The target is the WYL domain-containing protein from Pirellula sp. SH-Sr6A.

Target sequence: MELNGGKGRAMNAKEMVAINRAMQNPDDLVVQLQYIDKAGIITERVISPIRWLGGQSLLALCLCRETPRRFELARCSQIRLVRADDVLMPVPIRTIESATSLEPCLT

Starting binder sequence: SNALERAFLREAAKARTEKELREVLATYERRLERAPDSPEVERIREYIRTAREIFRMSGDFKHVLLYLRSRAAAQ

Backbone model:
């Protein structure tokens, strides 16, 4: 099973369970994930899920931006639970570079 | 000086109920109504504004508490 922030991916059951657990326990658990913006930039985010929106998106407090925002589920990947006590603000938005990094060795 | 900011965050982080949290926010909002502008005062006003936005969007004080406790831990 691949957890991938690619276009058109469907969220799997483990990912939905993780999000629901954090949603039901916002004082204990938050979610760390990778998010692809419209420009194609992948960043790491820490979010506190609030509620599902329409089956394809999620309202969540983005701890990186310190505001509730809508997250498109198809753009989310690498979803994991993190204990809320381990989060220290400010939470930076980190740009993710791939392990292969587009180094010339690809040629 | 950040003594007032630290006091606000400590008090907010200790809240255990929505009522307790609302009382802390209201107390500091009233206290700051006539305070001279300063970077510290503006930061506290921003925390209160952000907290209210989070509650407006979520309807759940636990998301507000998460925000304020995470801020307090960074102090």
């Amino acid at each position: 099973m691949e957890l991938n922030g690619g276009k058109g991916r469907a969220m799997n059951a483990k990912e939905m369970v993780a999000i629901n657990r954090a949603m039901q326990n916002p004082d204990d658990l938050v979610v760390q994930l990778q998010y692809i913006d419209k420009a194609g930039i992948i960043t790491e985010r820490v979010i506190s899920p609030i509620r599902w929106l329409g089956g394809q998106s999620l309202l969540a407090l983005c701890l990186c931006r310190e505001t509730p925002r809508r997250f498109e589920l198809a753009r989310c990947s690498q979803i994991r639970l993190v204990r809320a006590d381990d989060v220290l603000m400010p939470v930076p938005i980190r740009t993710i570079e791939s392990a292969t990094s587009l180094e010339p060795c690809l040629t | 000086s950040n003594a007032l900011e630290r006091a606000f965050l400590r008090e907010a982080a200790k809240a255990r109920t929505e009522k307790e949290l609302r009382e802390v926010l209201a107390t500091y909002e009233r206290r700051l109504e006539r305070a001279p502008d300063s970077p510290e005062v503006e930061r506290i006003r921003e925390y209160i504004r952000t907290a209210r936005e989070i509650f407006r969007m979520s309807g759940d004080f636990k998301h507000v508490l998460l925000y304020l406790r995470s801020r307090a831990a960074a102090q």

Everything reported here is computed: the structures and the outcomes alike come from a structure prediction model's view of the interface, not from an assay.

### Candidate 1: I54->L

Should the binder carry I54->L, its affinity for the target is predicted to fall sharply, so the starting design remains the incumbent. Position 54 is in the binder's helix 3, where I54 sits against the target's L61 and P68, a nonpolar pair. With L54 the model no longer settles on a placement for the binder, so no new contacts can be read. Leucine is just as greasy and the same size as isoleucine, so the difference probably lies in side-chain shape, to which this spot appears sensitive.

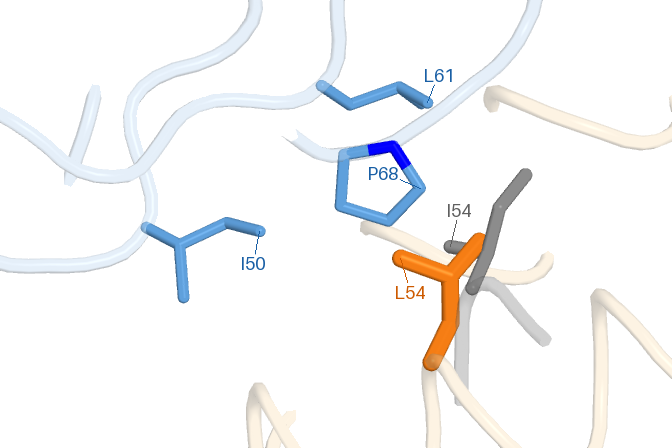
Mutation I54->L, with the old side chain in gray, the new one in orange and the target's I50, L61 and P68 in blue. Each close-up shows one of several predicted models, with close polar atoms joined by dashes; a bond that most other predictions lack is treated as absent in the text.

### Candidate 2: A73->V

After A73->V, the binder is modelled as holding on to the target more loosely than the incumbent does, and the mutation is dropped. A73 lies in helix 4 and only grazes the target's L88. The model gives no dependable position for V73. Valine is nonpolar, as alanine is, but bulkier, so a plausible reason is that there is little room here for a larger side chain.

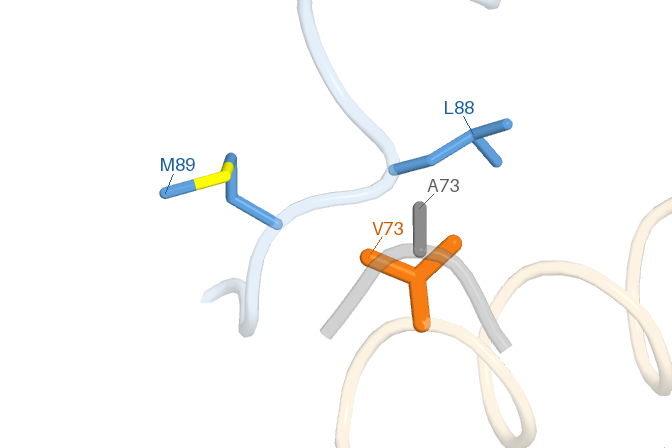
Mutation A73->V, shown near the target's L88 and M89.

### Candidate 3: I54->T, L66->E and A73->L

Binding to the target under I54->T, L66->E and A73->L together is predicted to be severely impaired, and the incumbent stands. In the incumbent, I54 meets the target's L61 and P68, L66 in helix 4 meets the target's V30 and L63, and A73 lightly touches L88. None of the three replacements can be placed with confidence. The mutations cannot be separated, but E66 would bring a negative charge to a nonpolar patch, which is a likely contributor.

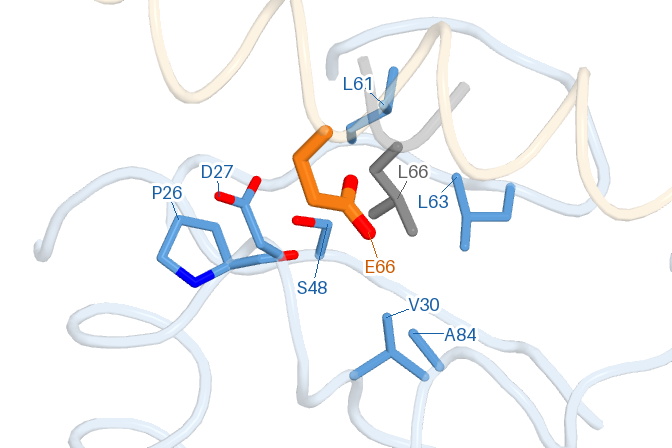
Mutation L66->E, shown with the target's P26, D27, V30, S48, L61, L63 and A84.

### Candidate 4: Y67->H

Should the binder carry Y67->H, its affinity for the target is expected to fall, and the incumbent is kept. Y67, in helix 4, rests against the target's E66 and M89. The model offers no reliable arrangement for H67, so its contacts are unknown. Histidine is aromatic too, but smaller and more polar than tyrosine, and probably covers M89 less well.

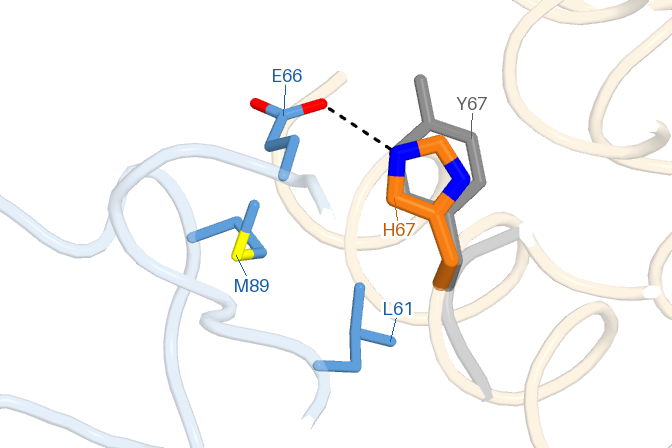
Mutation Y67->H, shown with the target's L61, E66 and M89.

### Candidate 5: S58->D

After S58->D, the binder is predicted to hold on to the target far more loosely than the incumbent does, so S58 stays. This residue is near the end of helix 3, where its small side chain sits against the target's I50. With D58 the predicted complex loses its definition. Aspartate is charged and I50 is nonpolar, so burying that charge without a partner is the likely cost.

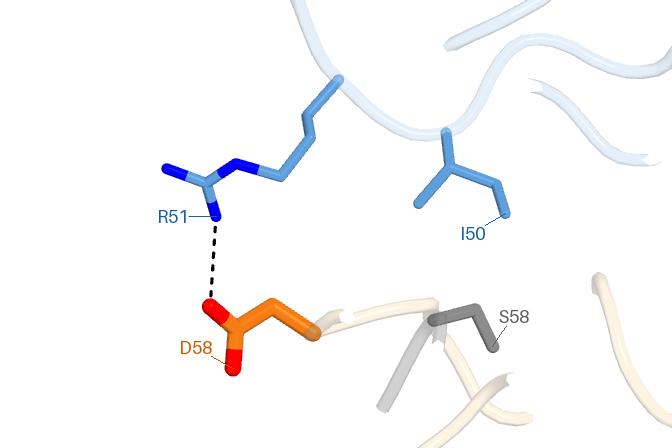
Mutation S58->D, shown with the target's I50 and R51.

### Candidate 6: K19->R, H63->I and A74->Q

Binding to the target under K19->R, H63->I and A74->Q is predicted to be preserved, about level with the incumbent, which is retained. Position 19, in helix 2, has no steady contact with the target before or after. In helix 4, H63 touches the target's P26, S48 and I50, and its side chain hydrogen-bonds to S48 and to the backbone of P49. I63 loses both bonds and touches P26 and L61 instead. A74 had rested on M89, whereas the side chain of Q74 bonds to that residue's backbone, as does the side chain of the binder's S70. These gains may offset the polar contacts lost at position 63.

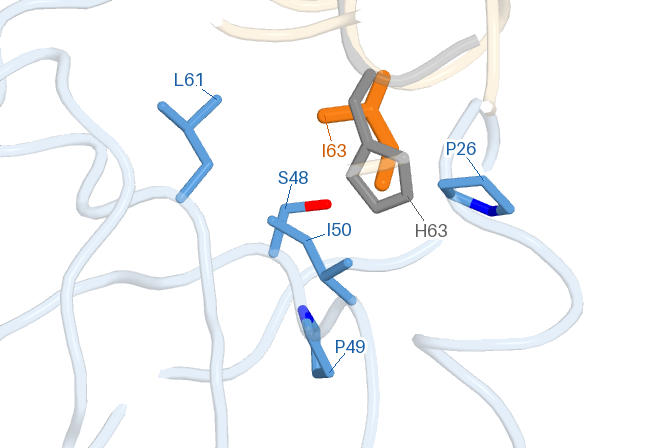
Mutation H63->I, shown with the target's P26, S48, P49, I50 and L61.

### Candidate 7: R10->A and E46->R

Should the binder carry R10->A and E46->R, its affinity for the target is predicted to rise, and this design becomes the incumbent. R10 is in helix 1 and E46 in helix 3, and neither position has a steady contact with the target before or after the change. The contacts therefore do not explain the gain, nor can it be assigned to one mutation. What can be said is that position 46 changes from negative to positive.

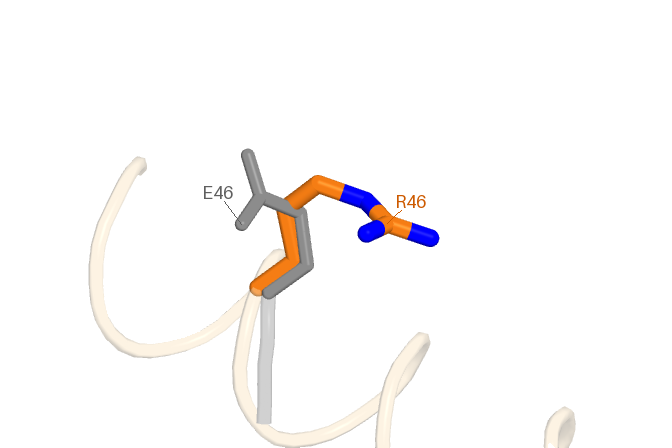
Mutation E46->R, with no target residue close enough to be drawn.

### Candidate 8: K62->M

After K62->M, the binder is modelled as holding on to the target more loosely than the incumbent does, and K62 is kept. In helix 4, K62 lies against the target's P26. M62 shifts to D27, while the binder's T50 gains a contact with the target's E66 and H63 a hydrogen bond to S48. Those gains do not rescue the design. Methionine cannot offer the positive charge that would suit the acidic D27, which is a likely reason.

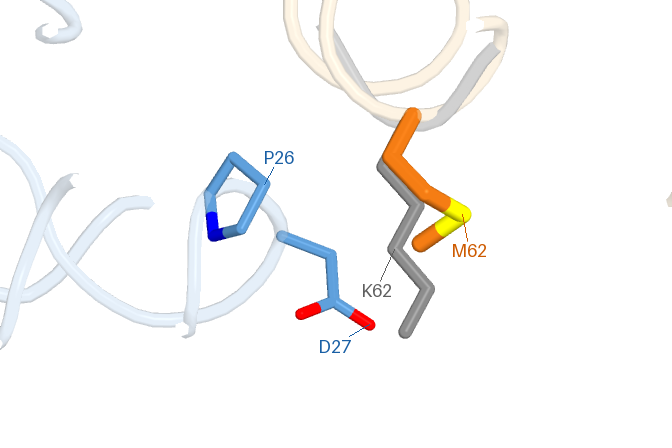
Mutation K62->M, shown with the target's P26 and D27.

### Candidate 9: E53->H and L66->Y

Binding to the target under E53->H and L66->Y is predicted to be badly impaired, and neither mutation is carried forward. E53, in helix 3, has no steady contact with the target, while L66 fills a nonpolar patch made by the target's V30 and L63. Neither new side chain can be located confidently. The two effects are not separated, though tyrosine is larger and more polar than leucine and may simply not fit at position 66.

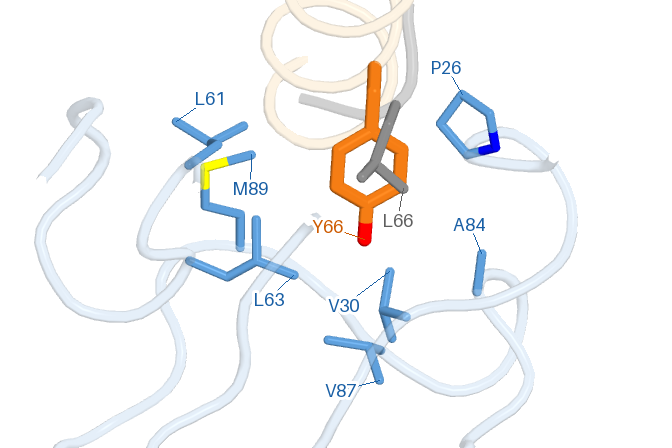
Mutation L66->Y, shown with the target's P26, V30, L61, L63, A84, V87 and M89.

### Candidate 10: Y67->F

Should the binder carry Y67->F, its affinity for the target is predicted to fall, and the incumbent keeps its tyrosine. Y67 now hydrogen-bonds to the target's E66 as well as resting on E66 and M89. F67 keeps both of those contacts but loses the bond. Since phenylalanine is tyrosine without the hydroxyl, the missing polar link to E66 is the likely cause.

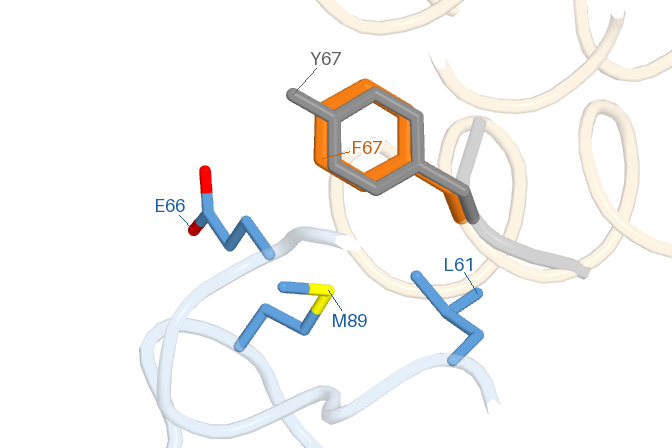
Mutation Y67->F, shown with the target's L61, E66 and M89.

### Candidate 11: T50->E, Y67->R and R71->Y

After T50->E, Y67->R and R71->Y, the binder is predicted to hold on to the target far more loosely than the incumbent does, and all three are dropped. All three positions face the target's E66: T50 in helix 3 brushes it, Y67 hydrogen-bonds to it, and R71 forms a salt bridge with it. The new side chains have no trustworthy placement. The shares cannot be divided, but E50 would set like charge against E66 and Y71 would give up the salt bridge.

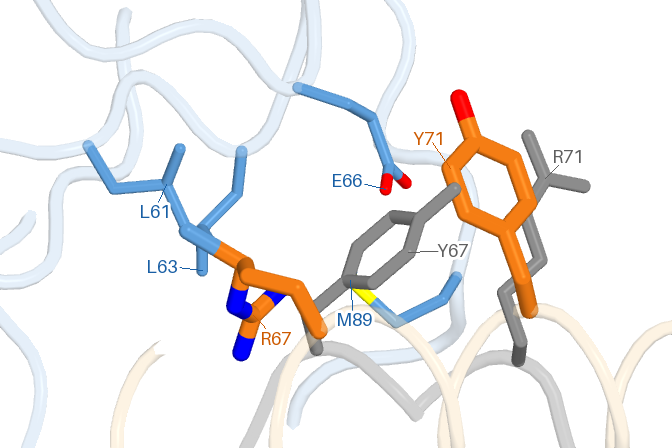
Mutations Y67->R and R71->Y, shown with the target's L61, L63, E66 and M89.

### Candidate 12: D60->N

Binding to the target under D60->N is predicted to be greatly improved, and this design becomes the incumbent. Position 60 is in the loop between helices 3 and 4, and it only grazes the target's P26 before and after. The changes appear nearby: K62 now also reaches D27, H63 gains a hydrogen bond to S48 but loses the one to the backbone of P49, and L66 adds a contact with A84. Removing a negative charge near the acidic D27 may ease the fit.

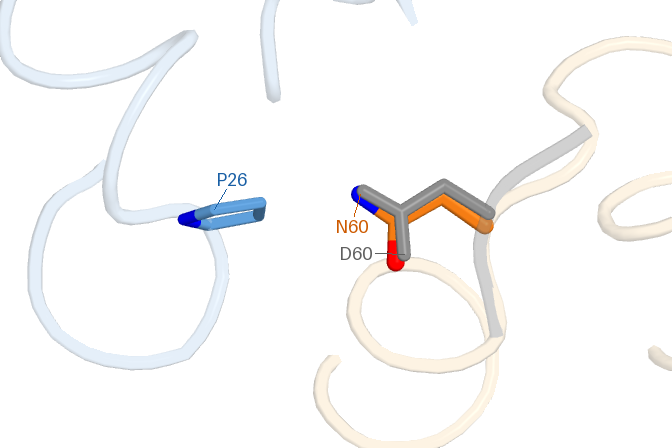
Mutation D60->N, shown with the target's P26.

### Candidate 13: T50->A and Y67->F

Should the binder carry T50->A and Y67->F, its affinity for the target is expected to fall, and the incumbent is unchanged. A50 brushes the target's E66 much as T50 did. F67 still touches E66 but loses both the hydrogen bond to it and the contact with M89. Elsewhere, L66 loses A84, and S70 loses V87 and a backbone-to-backbone bond with M89. Y67->F was also unfavorable alone, so the lost hydroxyl probably matters here too, though the share of T50->A is unknown.

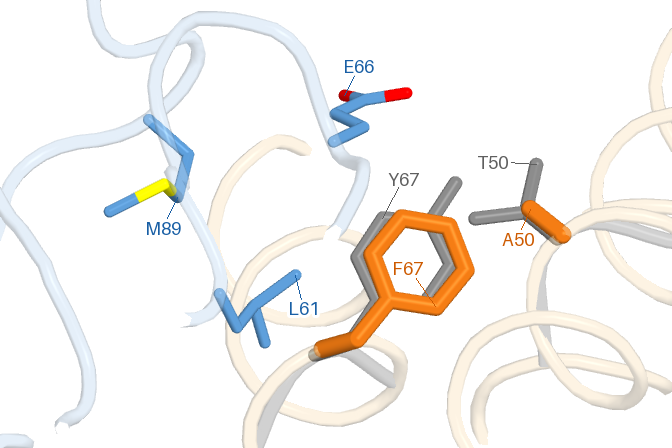
Mutations Y67->F and T50->A, shown with the target's L61, E66 and M89.

### Candidate 14: K62->N, Y67->F and A74->E

After K62->N, Y67->F and A74->E, the binder is modelled as holding on to the target far more loosely than the incumbent does, so none is kept. The incumbent's K62 touches the target's P26 and forms a salt bridge with D27, Y67 bonds to E66, and A74 lightly touches L88 and M89. With the mutations, no clear interface is predicted. The blame cannot be apportioned, but N62 lacks the charge needed for the salt bridge.

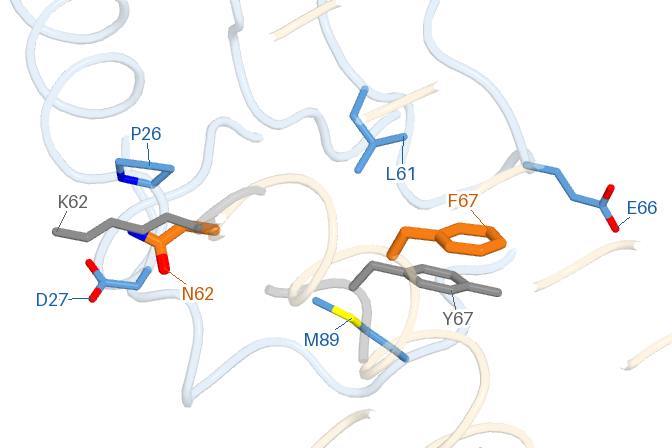
Mutations Y67->F and K62->N, shown with the target's P26, D27, L61, E66 and M89.

### Candidate 15: R34->A, M57->V and F61->Y

Binding to the target under R34->A, M57->V and F61->Y is predicted to be improved, and this design becomes the incumbent. R34, in a loop, and F61, at the start of helix 4, have no steady contact with the target, and their replacements have none either. In helix 3, V57 keeps the backbone hydrogen bond to the target's R51 and the contact with P68, and adds L59. I54 loses its contact with P68. The extra nonpolar contact at V57 may help, but the three mutations were not tested apart.

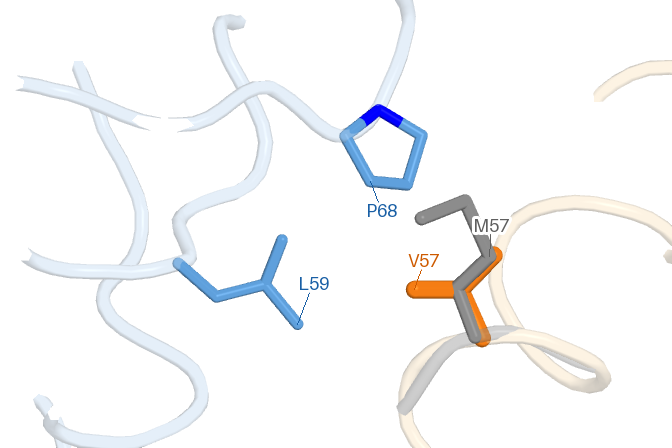
Mutation M57->V, shown with the target's L59 and P68.

### Candidate 16: N2->H, Y67->F and A74->Q

Should the binder carry N2->H, Y67->F and A74->Q, its affinity for the target is predicted to fall, and the incumbent stands. Position 2, in the N-terminal loop, has no steady target contact either way. F67 keeps M89 but loses its contact and hydrogen bond with E66, and the salt bridge from the binder's R46 to E66 also goes. Q74 bonds to the backbone of M89, and K62 regains a salt bridge with D27. The weakened hold on E66 probably outweighs these gains.

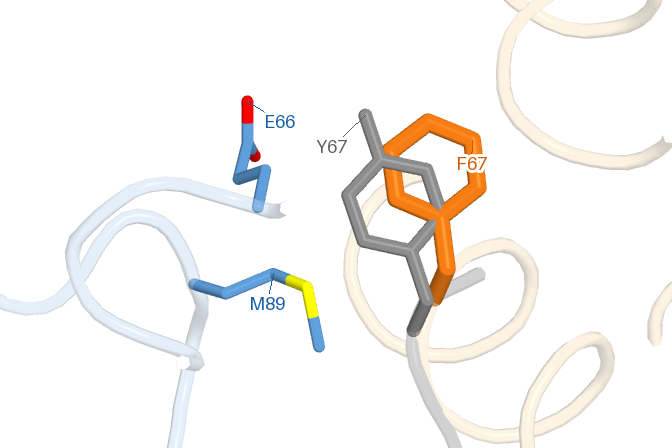
Mutation Y67->F, shown with the target's E66 and M89.

### Final design

The best design overall is the one from candidate 15, predicted to bind far better than the starting design. It carries R10->A, E46->R, D60->N, R34->A, M57->V and F61->Y.

Final binder sequence: SNALERAFLAEAAKARTEKELREVLATYERRLEAAPDSPEVERIRRYIRTAREIFRVSGNYKHVLLYLRSRAAAQ

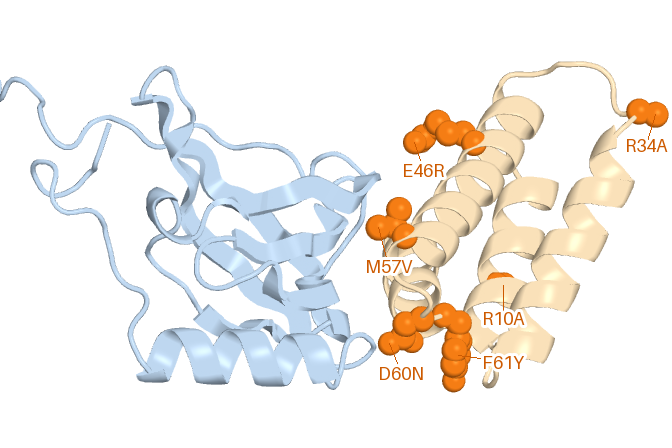
The whole final complex, with the target in pale blue, the binder in pale orange and the side chains that differ from the start as orange spheres.

### What this target wants from a binder

The predictions favor a binder that sets helices 3 and 4 against a mixed surface, part nonpolar and part acidic. On the nonpolar part, position 54 favors isoleucine, facing L61: even leucine is predicted to be much worse. Position 66 favors leucine, against V30, L63 and A84; glutamate and tyrosine there appear only in poor combinations. Valine at 57 is compatible with the best design, beside L59 and P68.

The acidic part centers on E66 and D27. Position 67 wants tyrosine, whose ring covers M89 and whose hydroxyl goes with a bond to E66; histidine and phenylalanine are each predicted to be worse alone. R71 pairs with E66, and R46 does so in the final model, though neither was isolated. K62 suits D27, and replacing it with methionine costs predicted affinity.

Small side chains are favored at 58 and 73, where aspartate and valine respectively do harm. Positions 63 and 74 look more tolerant, since isoleucine and glutamine there, changed together, leave the prediction about level. The advice is to avoid unpaired negative charge at this interface: D60->N, the clearest single gain, removes one, and S58->D, a large loss, adds one.